We began with a 91-residue minibinder against a TlpA family protein disulfide reductase from Actinomycetes, a thioredoxin-like protein whose family typically carries a pair of reactive cysteines. The sequence shown may be only one domain of it.

Target sequence: MSDARGRRATARGPLAGITVPCLGAPGTVDLAAALAGRPALLNVWASWCTPCREEIPVLNAYAELPDAVPVVGIDVRDDATSALGLLADLDTRYPSVVDTRGTLWAALQVPNAIPASYVLRPDGSIRRVASPMVFTDPGEVARTVQRYLAEP

Starting binder sequence: SNPGARVVLPRVEPIPGGKRYDLEIYVEKDGKTRKRLVRLVQLIVNPDVHDHTAYIRDDKGKETPVRFSLFSDVSLEEVIDVVVEQVKAQQ

Modelled complex:
Amino acid sequence: MSDARGRRATARGPLAGITVPCLGAPGTVDLAAALAGRPALLNVWASWCTPCREEIPVLNAYAELPDAVPVVGIDVRDDATSALGLLADLDTRYPSVVDTRGTLWAALQVPNAIPASYVLRPDGSIRRVASPMVFTDPGEVARTVQRYLAEP
Amino acid sequence: SNPGARVVLPRVEPIPGGKRYDLEIYVEKDGKTRKRLVRLVQLIVNPDVHDHTAYIRDDKGKETPVRFSLFSDVSLEEVIDVVVEQVKAQQ
């Protein structure tokens, strides 16, 4: 999306300029740039995190709803083989990145507890989902995302 | 620290695979202090990871579970901060 000067929309907010590897694909991505101007749901997870493993199928189902915002997983402090194995076992279809250096962790100010979910707003601001901590059905995800997008 | 909240930890009990903490959490809302009883179950998954379930009891005795995982080097104070945040979110 170009601005009035013919340039791509500028990434804003706390994630701007952070580049991380894609999980299960070659290359890297700047999430703030890739998602600039759009809402998104970011989910911090790890393959060793039991409630994360239970939540991922719920997020996968949500991501297939017609009104879903883009969902992006952020794999943290994990073994890449284990992470990819889990996503394959769960038939996860939304993308994840790997926070190899902990830079997304720091920028999101992730609490020392996962899973942690964040709503990225079109203006680049980010809201951490305080409740629920673990999503249990796709309708709950949808309602929660819309609640945080509607906040002033 | 947790502004607007006070925590009392009257009991810690070993259980198979971990520990149970009984917490009394006092939060301020609308000029009133409300007490929430929380049973926090910590299970050791491996040397680096603990799983937690906090059962937060409301005024009618209904318990709502909140689940999360932490690294084992996270202090009990930091674990309790997560629980307090969830108690406040459920008011």

The starting design sat over the target's cysteine site and the loops beside it, using two strands and a helix. On strand 5, binder Val49 lay against target Trp48, and Asp51 hydrogen-bonded to Thr50. Strand 6 ran from Val66 to Phe71 and met Trp48, Cys49, Pro51, Glu54, Arg77, Ala113 and Met133, while the backbone of Ser69 bonded to that of Ile114. Helix 1 supplied Glu78, Val82, Glu85, Gln86 and Ala89, which reached Asn112, Ala113, Arg128, Ala130 and Met133. Every structure and every outcome here was computed by a model that scores predicted interfaces; none was measured, so real binding remains unknown. Each trial was compared with the best design so far, which I'll call the parent sequence.

## Trial 1: V74S and Q86W

The binder bearing V74S and Q86W was predicted to stick to the target worse than the parent sequence, so neither edit was kept. Val74, in a loop, had rested against target Asn112. Gln86, on helix 1, had hydrogen-bonded through its side chain to the backbone of Ala130 and touched Met133. The model found no reliable placement for the variant, so its new contacts can't be read. One likely factor is that tryptophan is much bulkier than glutamine and poorly suited to replace that bond, but the edits came as a pair.

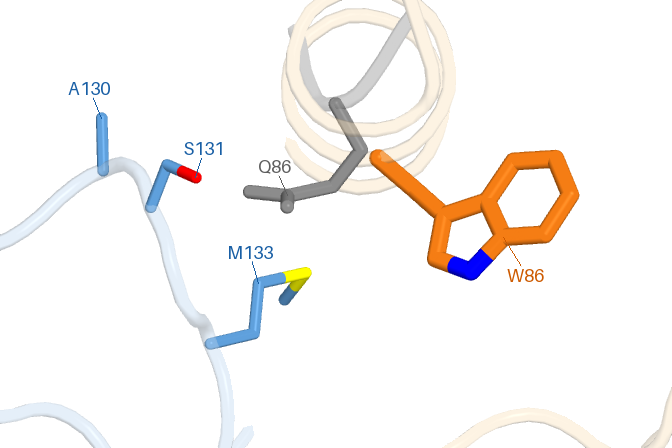
Close-up of Q86W, with the old side chain in gray, the new one in orange, and target residues Ala130, Ser131 and Met133 in blue. Each close-up shows one of several predicted models, with close polar atoms joined by dashes; some don't hold up in repeat predictions, and the text doesn't count them.

## Trial 2: V82D and A89T

In terms of binding, V82D with A89T was computed to be a large step backward from the parent sequence, which stayed in place. Both positions are on helix 1. Val82 had nestled against target Ala113 and Met133, and Ala89 against Ala130. No trustworthy pose emerged for the pair. Aspartate puts a negative charge where an oily side chain had met oily neighbors, which probably hurt, though the share owed to A89T is unknown.

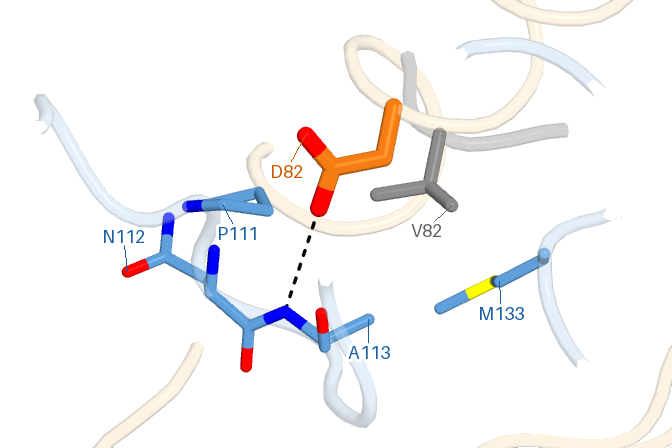
Close-up of V82D beside target residues Pro111, Asn112, Ala113 and Met133.

## Trial 3: S69L and E85W

Next came the target bound by the S69L and E85W variant, which was predicted to associate far less readily than the parent sequence. Both edits were dropped. Ser69, on strand 6, had sat against target Cys49 while its backbone bonded to that of Ile114. Glu85, on helix 1, had formed a salt bridge with Arg128. The variant's position was too uncertain to show what replaced these. Leucine is larger than serine, and tryptophan can't supply glutamate's negative charge; either change could have contributed.

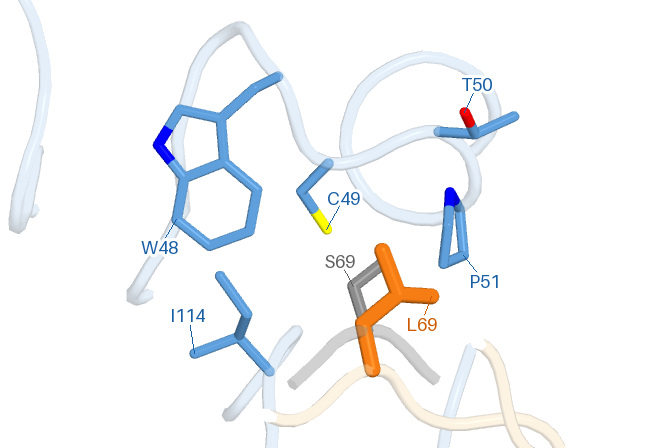
Close-up of S69L beside target residues Trp48, Cys49, Thr50, Pro51 and Ile114.

## Trial 4: F68L and F71Y

For F68L with F71Y, the predicted effect was unfavorable for binding, and the parent sequence stood. Both residues are on strand 6. Phe68 had filled the space by target Ala113 and Met133, and Phe71 had leaned on Trp48 and Arg77. Again the model gave no dependable pose. Leucine is oily but smaller than phenylalanine and not aromatic, so Phe68's contacts may have been weakened. The trial can't separate that from the effect of the tyrosine.

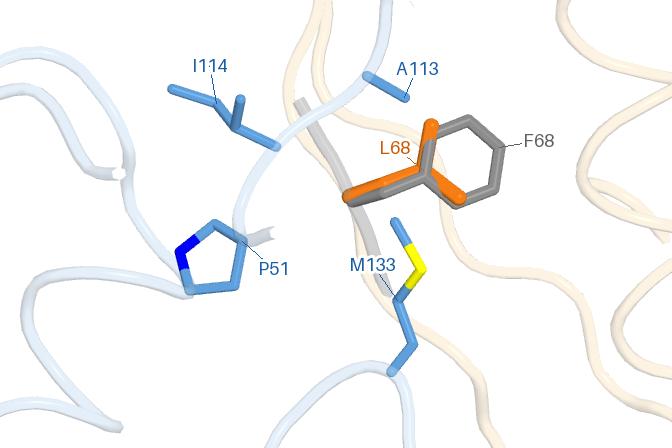
Close-up of F68L beside target residues Pro51, Ala113, Ile114 and Met133.

## Trial 5: F71L and Q90L

The binder bearing F71L and Q90L was predicted to stick to the target far better than the parent sequence, and it became the new parent. Leu71 still met target Trp48 and Arg77, as Phe71 had. At position 90, on helix 1, glutamine had made no steady contact, and leucine only grazed Ser131. The contact list therefore changed too little to account for so large a gain. A smaller oily side chain may simply suit position 71, but credit belongs to the pair.

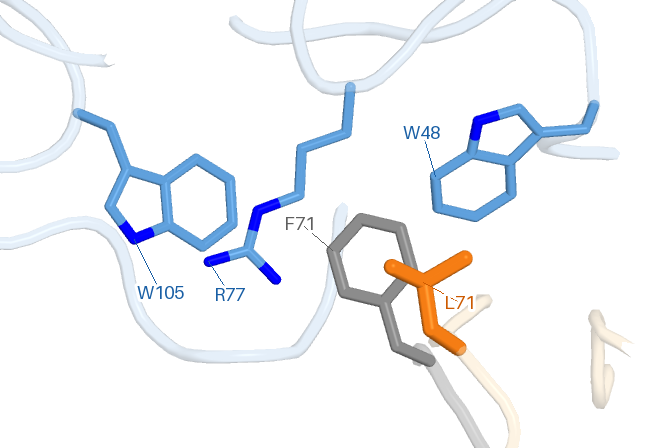
Close-up of F71L beside target residues Trp48, Arg77 and Trp105.

## Trial 6: D51Y

In terms of binding, D51Y was computed to be a step backward from the parent sequence, and it was not carried forward. Asp51, on strand 5, had hydrogen-bonded to target Thr50. Tyr51 lost that bond and lay against Thr50 and Pro51 instead. This edit stood alone, so the predicted loss is its own. The likely reading is that added aromatic surface did not make up for a small, charged side chain that had a polar partner.

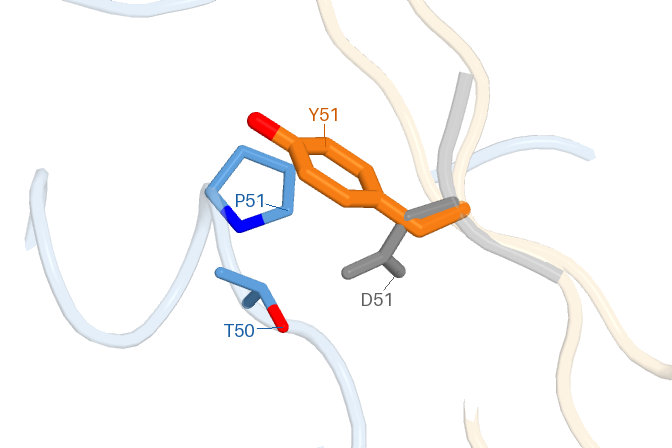
Close-up of D51Y beside target residues Thr50 and Pro51.

## Trial 7: V41I and H52Y

Then there was the target bound by the V41I and H52Y variant, which was predicted to associate more readily than the parent sequence. Both edits were carried forward. Position 41 is on strand 4 and position 52 on strand 5, and neither touched the target steadily before or after. The contacts don't explain this gain. An indirect effect, perhaps on the binder's own packing, is possible but was not shown.

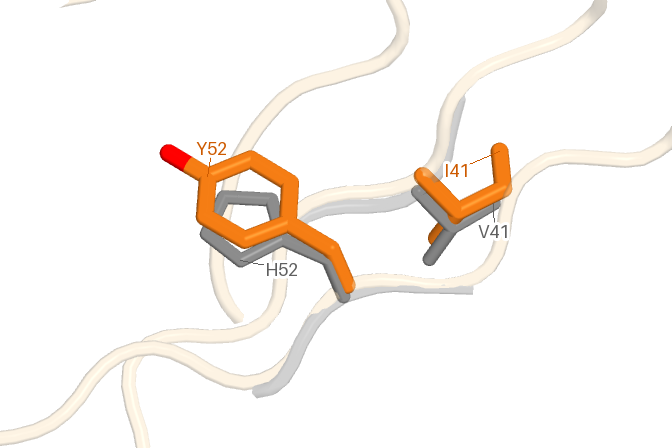
Close-up of V41I and H52Y, with no target residue near enough to be drawn.

## Trial 8: R67Q and S69L

For R67Q with S69L, the predicted effect was strongly unfavorable for binding, and the parent sequence was retained. Arg67, on strand 6, had lain against target Pro51 and formed a salt bridge with Glu54. Ser69 had touched Trp48 and Cys49, with its backbone bonded to that of Ile114. No credible pose came back. Glutamine has no charge to offer Glu54, and leucine is again much larger than serine. Either might have done the damage.

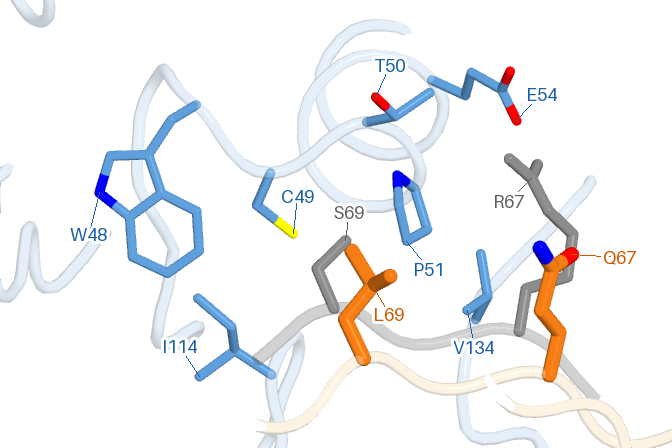
Close-up of R67Q and S69L beside target residues Trp48, Cys49, Thr50, Pro51, Glu54, Ile114 and Val134.

## Trial 9: L70V

The binder bearing L70V was predicted to stick to the target better than the parent sequence, and it took over as parent. Position 70 is on strand 6. Leu70 had sat against target Ala113, and Val70 did the same. With only one edit, the predicted gain belongs to this substitution. A slightly smaller oily side chain may fit better beside a small alanine, though the contact itself looked unchanged.

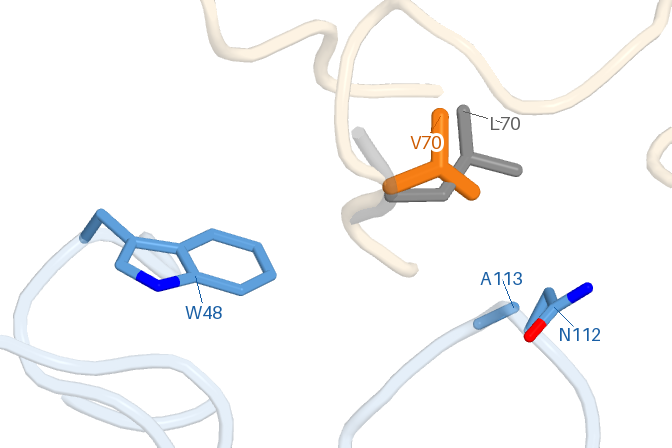
Close-up of L70V beside target residues Trp48, Asn112 and Ala113.

## Trial 10: H50N and V70T

In terms of binding, H50N with V70T was computed to be neither a clear gain nor a clear loss relative to the parent sequence, which was kept. Position 50, on strand 5, had no steady target contact with either residue. Thr70 still met target Ala113, as Val70 had. Threonine is close to valine in size but more polar, which may be why the contact survived.

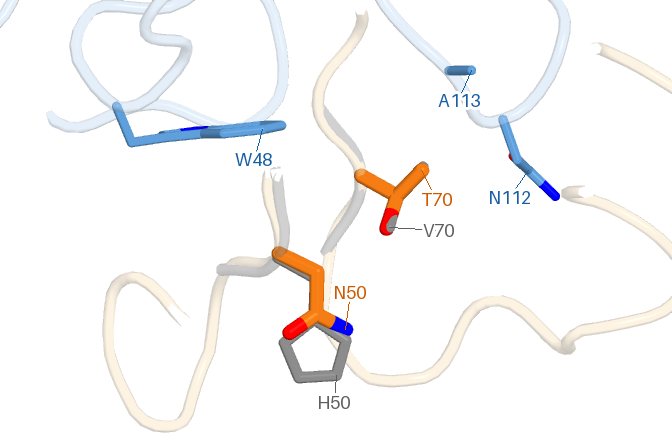
Close-up of V70T and H50N beside target residues Trp48, Asn112 and Ala113.

## Trial 11: V49A and Q86L

Now the target bound by the V49A and Q86L variant, which was predicted to associate less readily than the parent sequence. The edits were set aside. Ala49 still touched target Trp48, and Leu86 still touched Met133, but the side-chain bond from Gln86 to the backbone of Ala130 was gone. Nearby, Val82 lost its contact with Met133, and Glu85 its salt bridge with Arg128. Leucine can't hydrogen-bond through its side chain, a plausible part of the loss, with V49A's share unresolved.

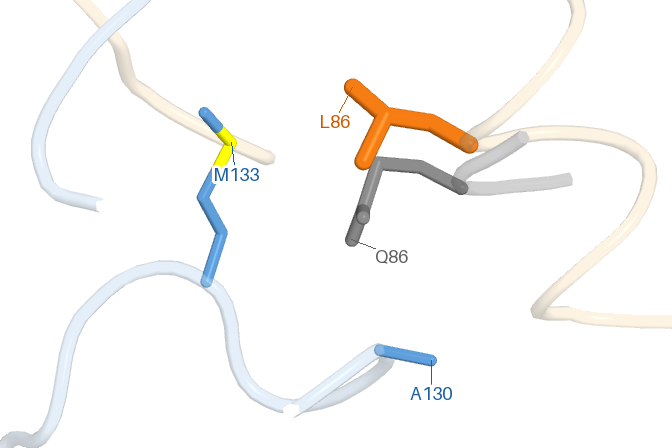
Close-up of Q86L beside target residues Ala130 and Met133.

## Trial 12: R67A and E85D

For R67A with E85D, the predicted effect was roughly neutral for binding, and the parent sequence remained. Ala67 still met target Pro51 but gave up the salt bridge with Glu54. Asp85 kept its negative charge, yet it is shorter than glutamate and only brushed Arg128. Two salt bridges disappeared at little predicted cost, which suggests that neither was decisive here.

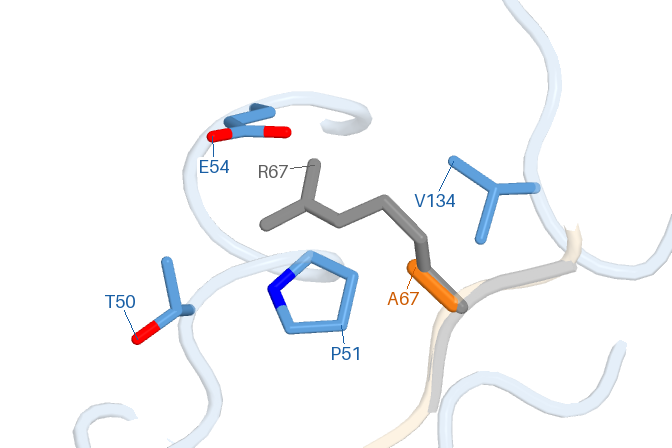
Close-up of R67A beside target residues Thr50, Pro51, Glu54 and Val134.

## Trial 13: F68E

The binder bearing F68E was predicted to stick to the target far worse than the parent sequence, and the edit was rejected. Phe68 had been set against target Ala113 and Met133. With glutamate there, the model could not place the binder with confidence. This was a single edit, so the loss can be assigned to it. A negative charge is a poor substitute for a large aromatic side chain among oily neighbors.

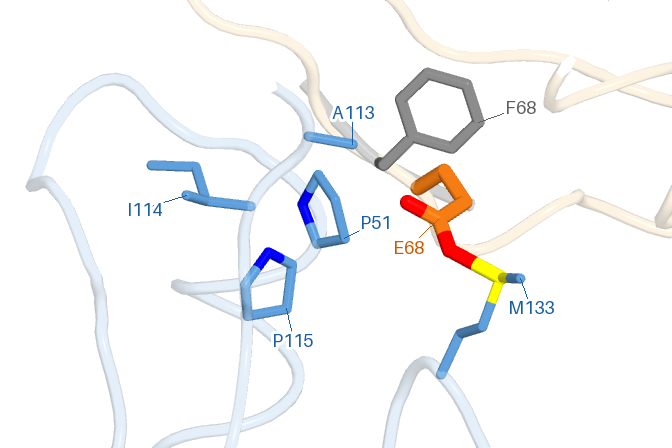
Close-up of F68E beside target residues Pro51, Ala113, Ile114, Pro115 and Met133.

## Trial 14: R67Q and F68E

In terms of binding, R67Q with F68E was computed to be a large step backward from the parent sequence, which was left unchanged. Arg67's contacts with target Pro51 and Glu54, and Phe68's with Ala113 and Met133, could not be traced in the variant because its pose was unreliable. The charge at position 68 probably accounts for much of this, since F68E alone had done similar harm. What R67Q added can't be told.

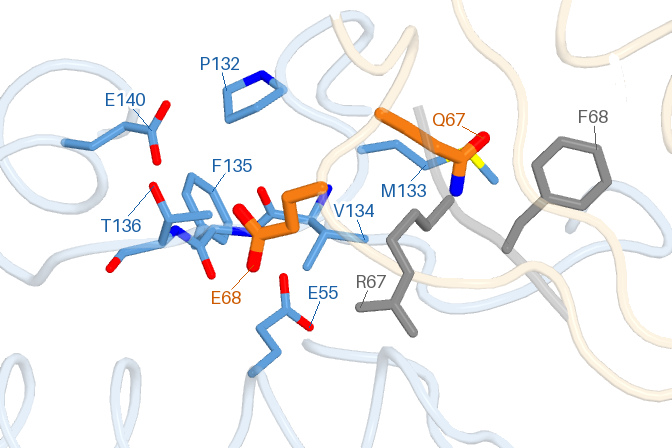
Close-up of R67Q and F68E, laid onto the earlier design's pose, beside target residues Glu55, Pro132, Met133, Val134, Phe135, Thr136 and Glu140.

## Trial 15: L71Q

Here was the target bound by the L71Q variant, which was predicted to associate about as readily as the parent sequence. The edit was not adopted. Leu71 had rested on target Trp48 and Arg77. Gln71 held both contacts and added a hydrogen bond to Arg77. That bond may have offset the loss of an oily side chain.

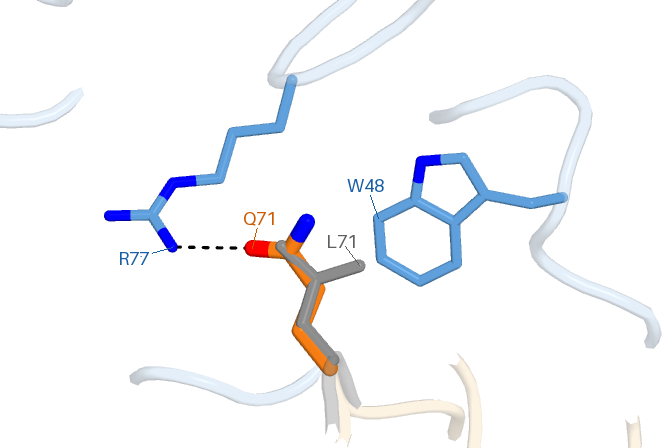
Close-up of L71Q beside target residues Trp48 and Arg77.

## Trial 16: L71K and L90I

For L71K with L90I, the predicted effect was about neutral for binding, and the parent sequence was not replaced. Lys71 still reached target Trp48 and Arg77, and Ile90, like Leu90, only skimmed Ser131. Lysine and Arg77 are both positively charged, so no attraction between charges was expected there, but the retained contacts may have compensated.

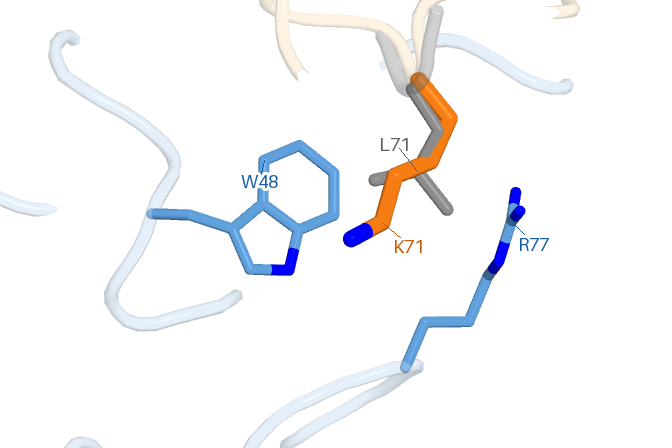
Close-up of L71K beside target residues Trp48 and Arg77.

## The final design

The best design overall was the parent left standing after trial 9. It carried V41I, H52Y, L70V, F71L and Q90L, and was predicted to bind far better than the starting design.

Final binder sequence: SNPGARVVLPRVEPIPGGKRYDLEIYVEKDGKTRKRLVRLIQLIVNPDVHDYTAYIRDDKGKETPVRFSVLSDVSLEEVIDVVVEQVKALQ

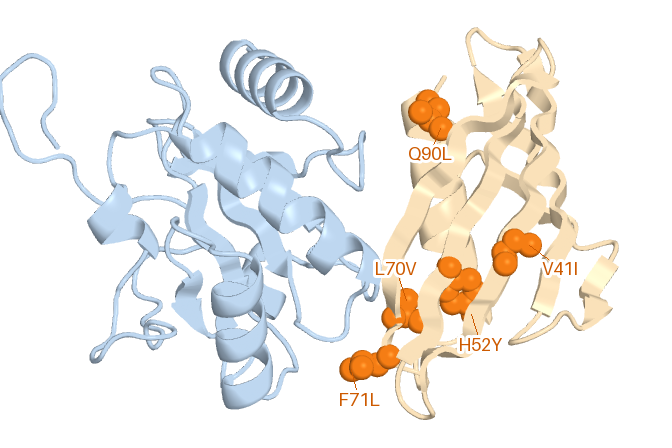
The whole final complex, with the target in pale blue, the binder in pale orange, and the side chains that differ from the start as orange spheres.

## What this target wants from a binder

The predictions favor an oily strand 6 set against the target's cysteine site and neighboring loops. Position 68 carried the clearest demand: keep phenylalanine by Ala113 and Met133, and avoid a negative charge. Leucine there also fell short, though only alongside F71Y. Position 70 favored valine over leucine beside Ala113, with threonine apparently tolerated. Position 71 was forgiving: leucine arrived with a large gain, shared with Q90L, while glutamine and lysine held about level against Trp48 and Arg77.

At position 69, a small serine looks safest near Cys49, since leucine was in two badly losing pairs, though never tested alone. At position 51, aspartate was preferred to tyrosine beside Thr50.

On helix 1, the predictions favor an oily Val82 facing Ala113 and Met133, and a Gln86 able to bond with the backbone of Ala130. The evidence for both comes from paired edits. The salt bridges from Arg67 to Glu54 and from Glu85 to Arg128 seem helpful at most, because losing both together changed little. Finally, V41I and H52Y are a reminder that residues away from the target can matter, even when the contacts don't say why.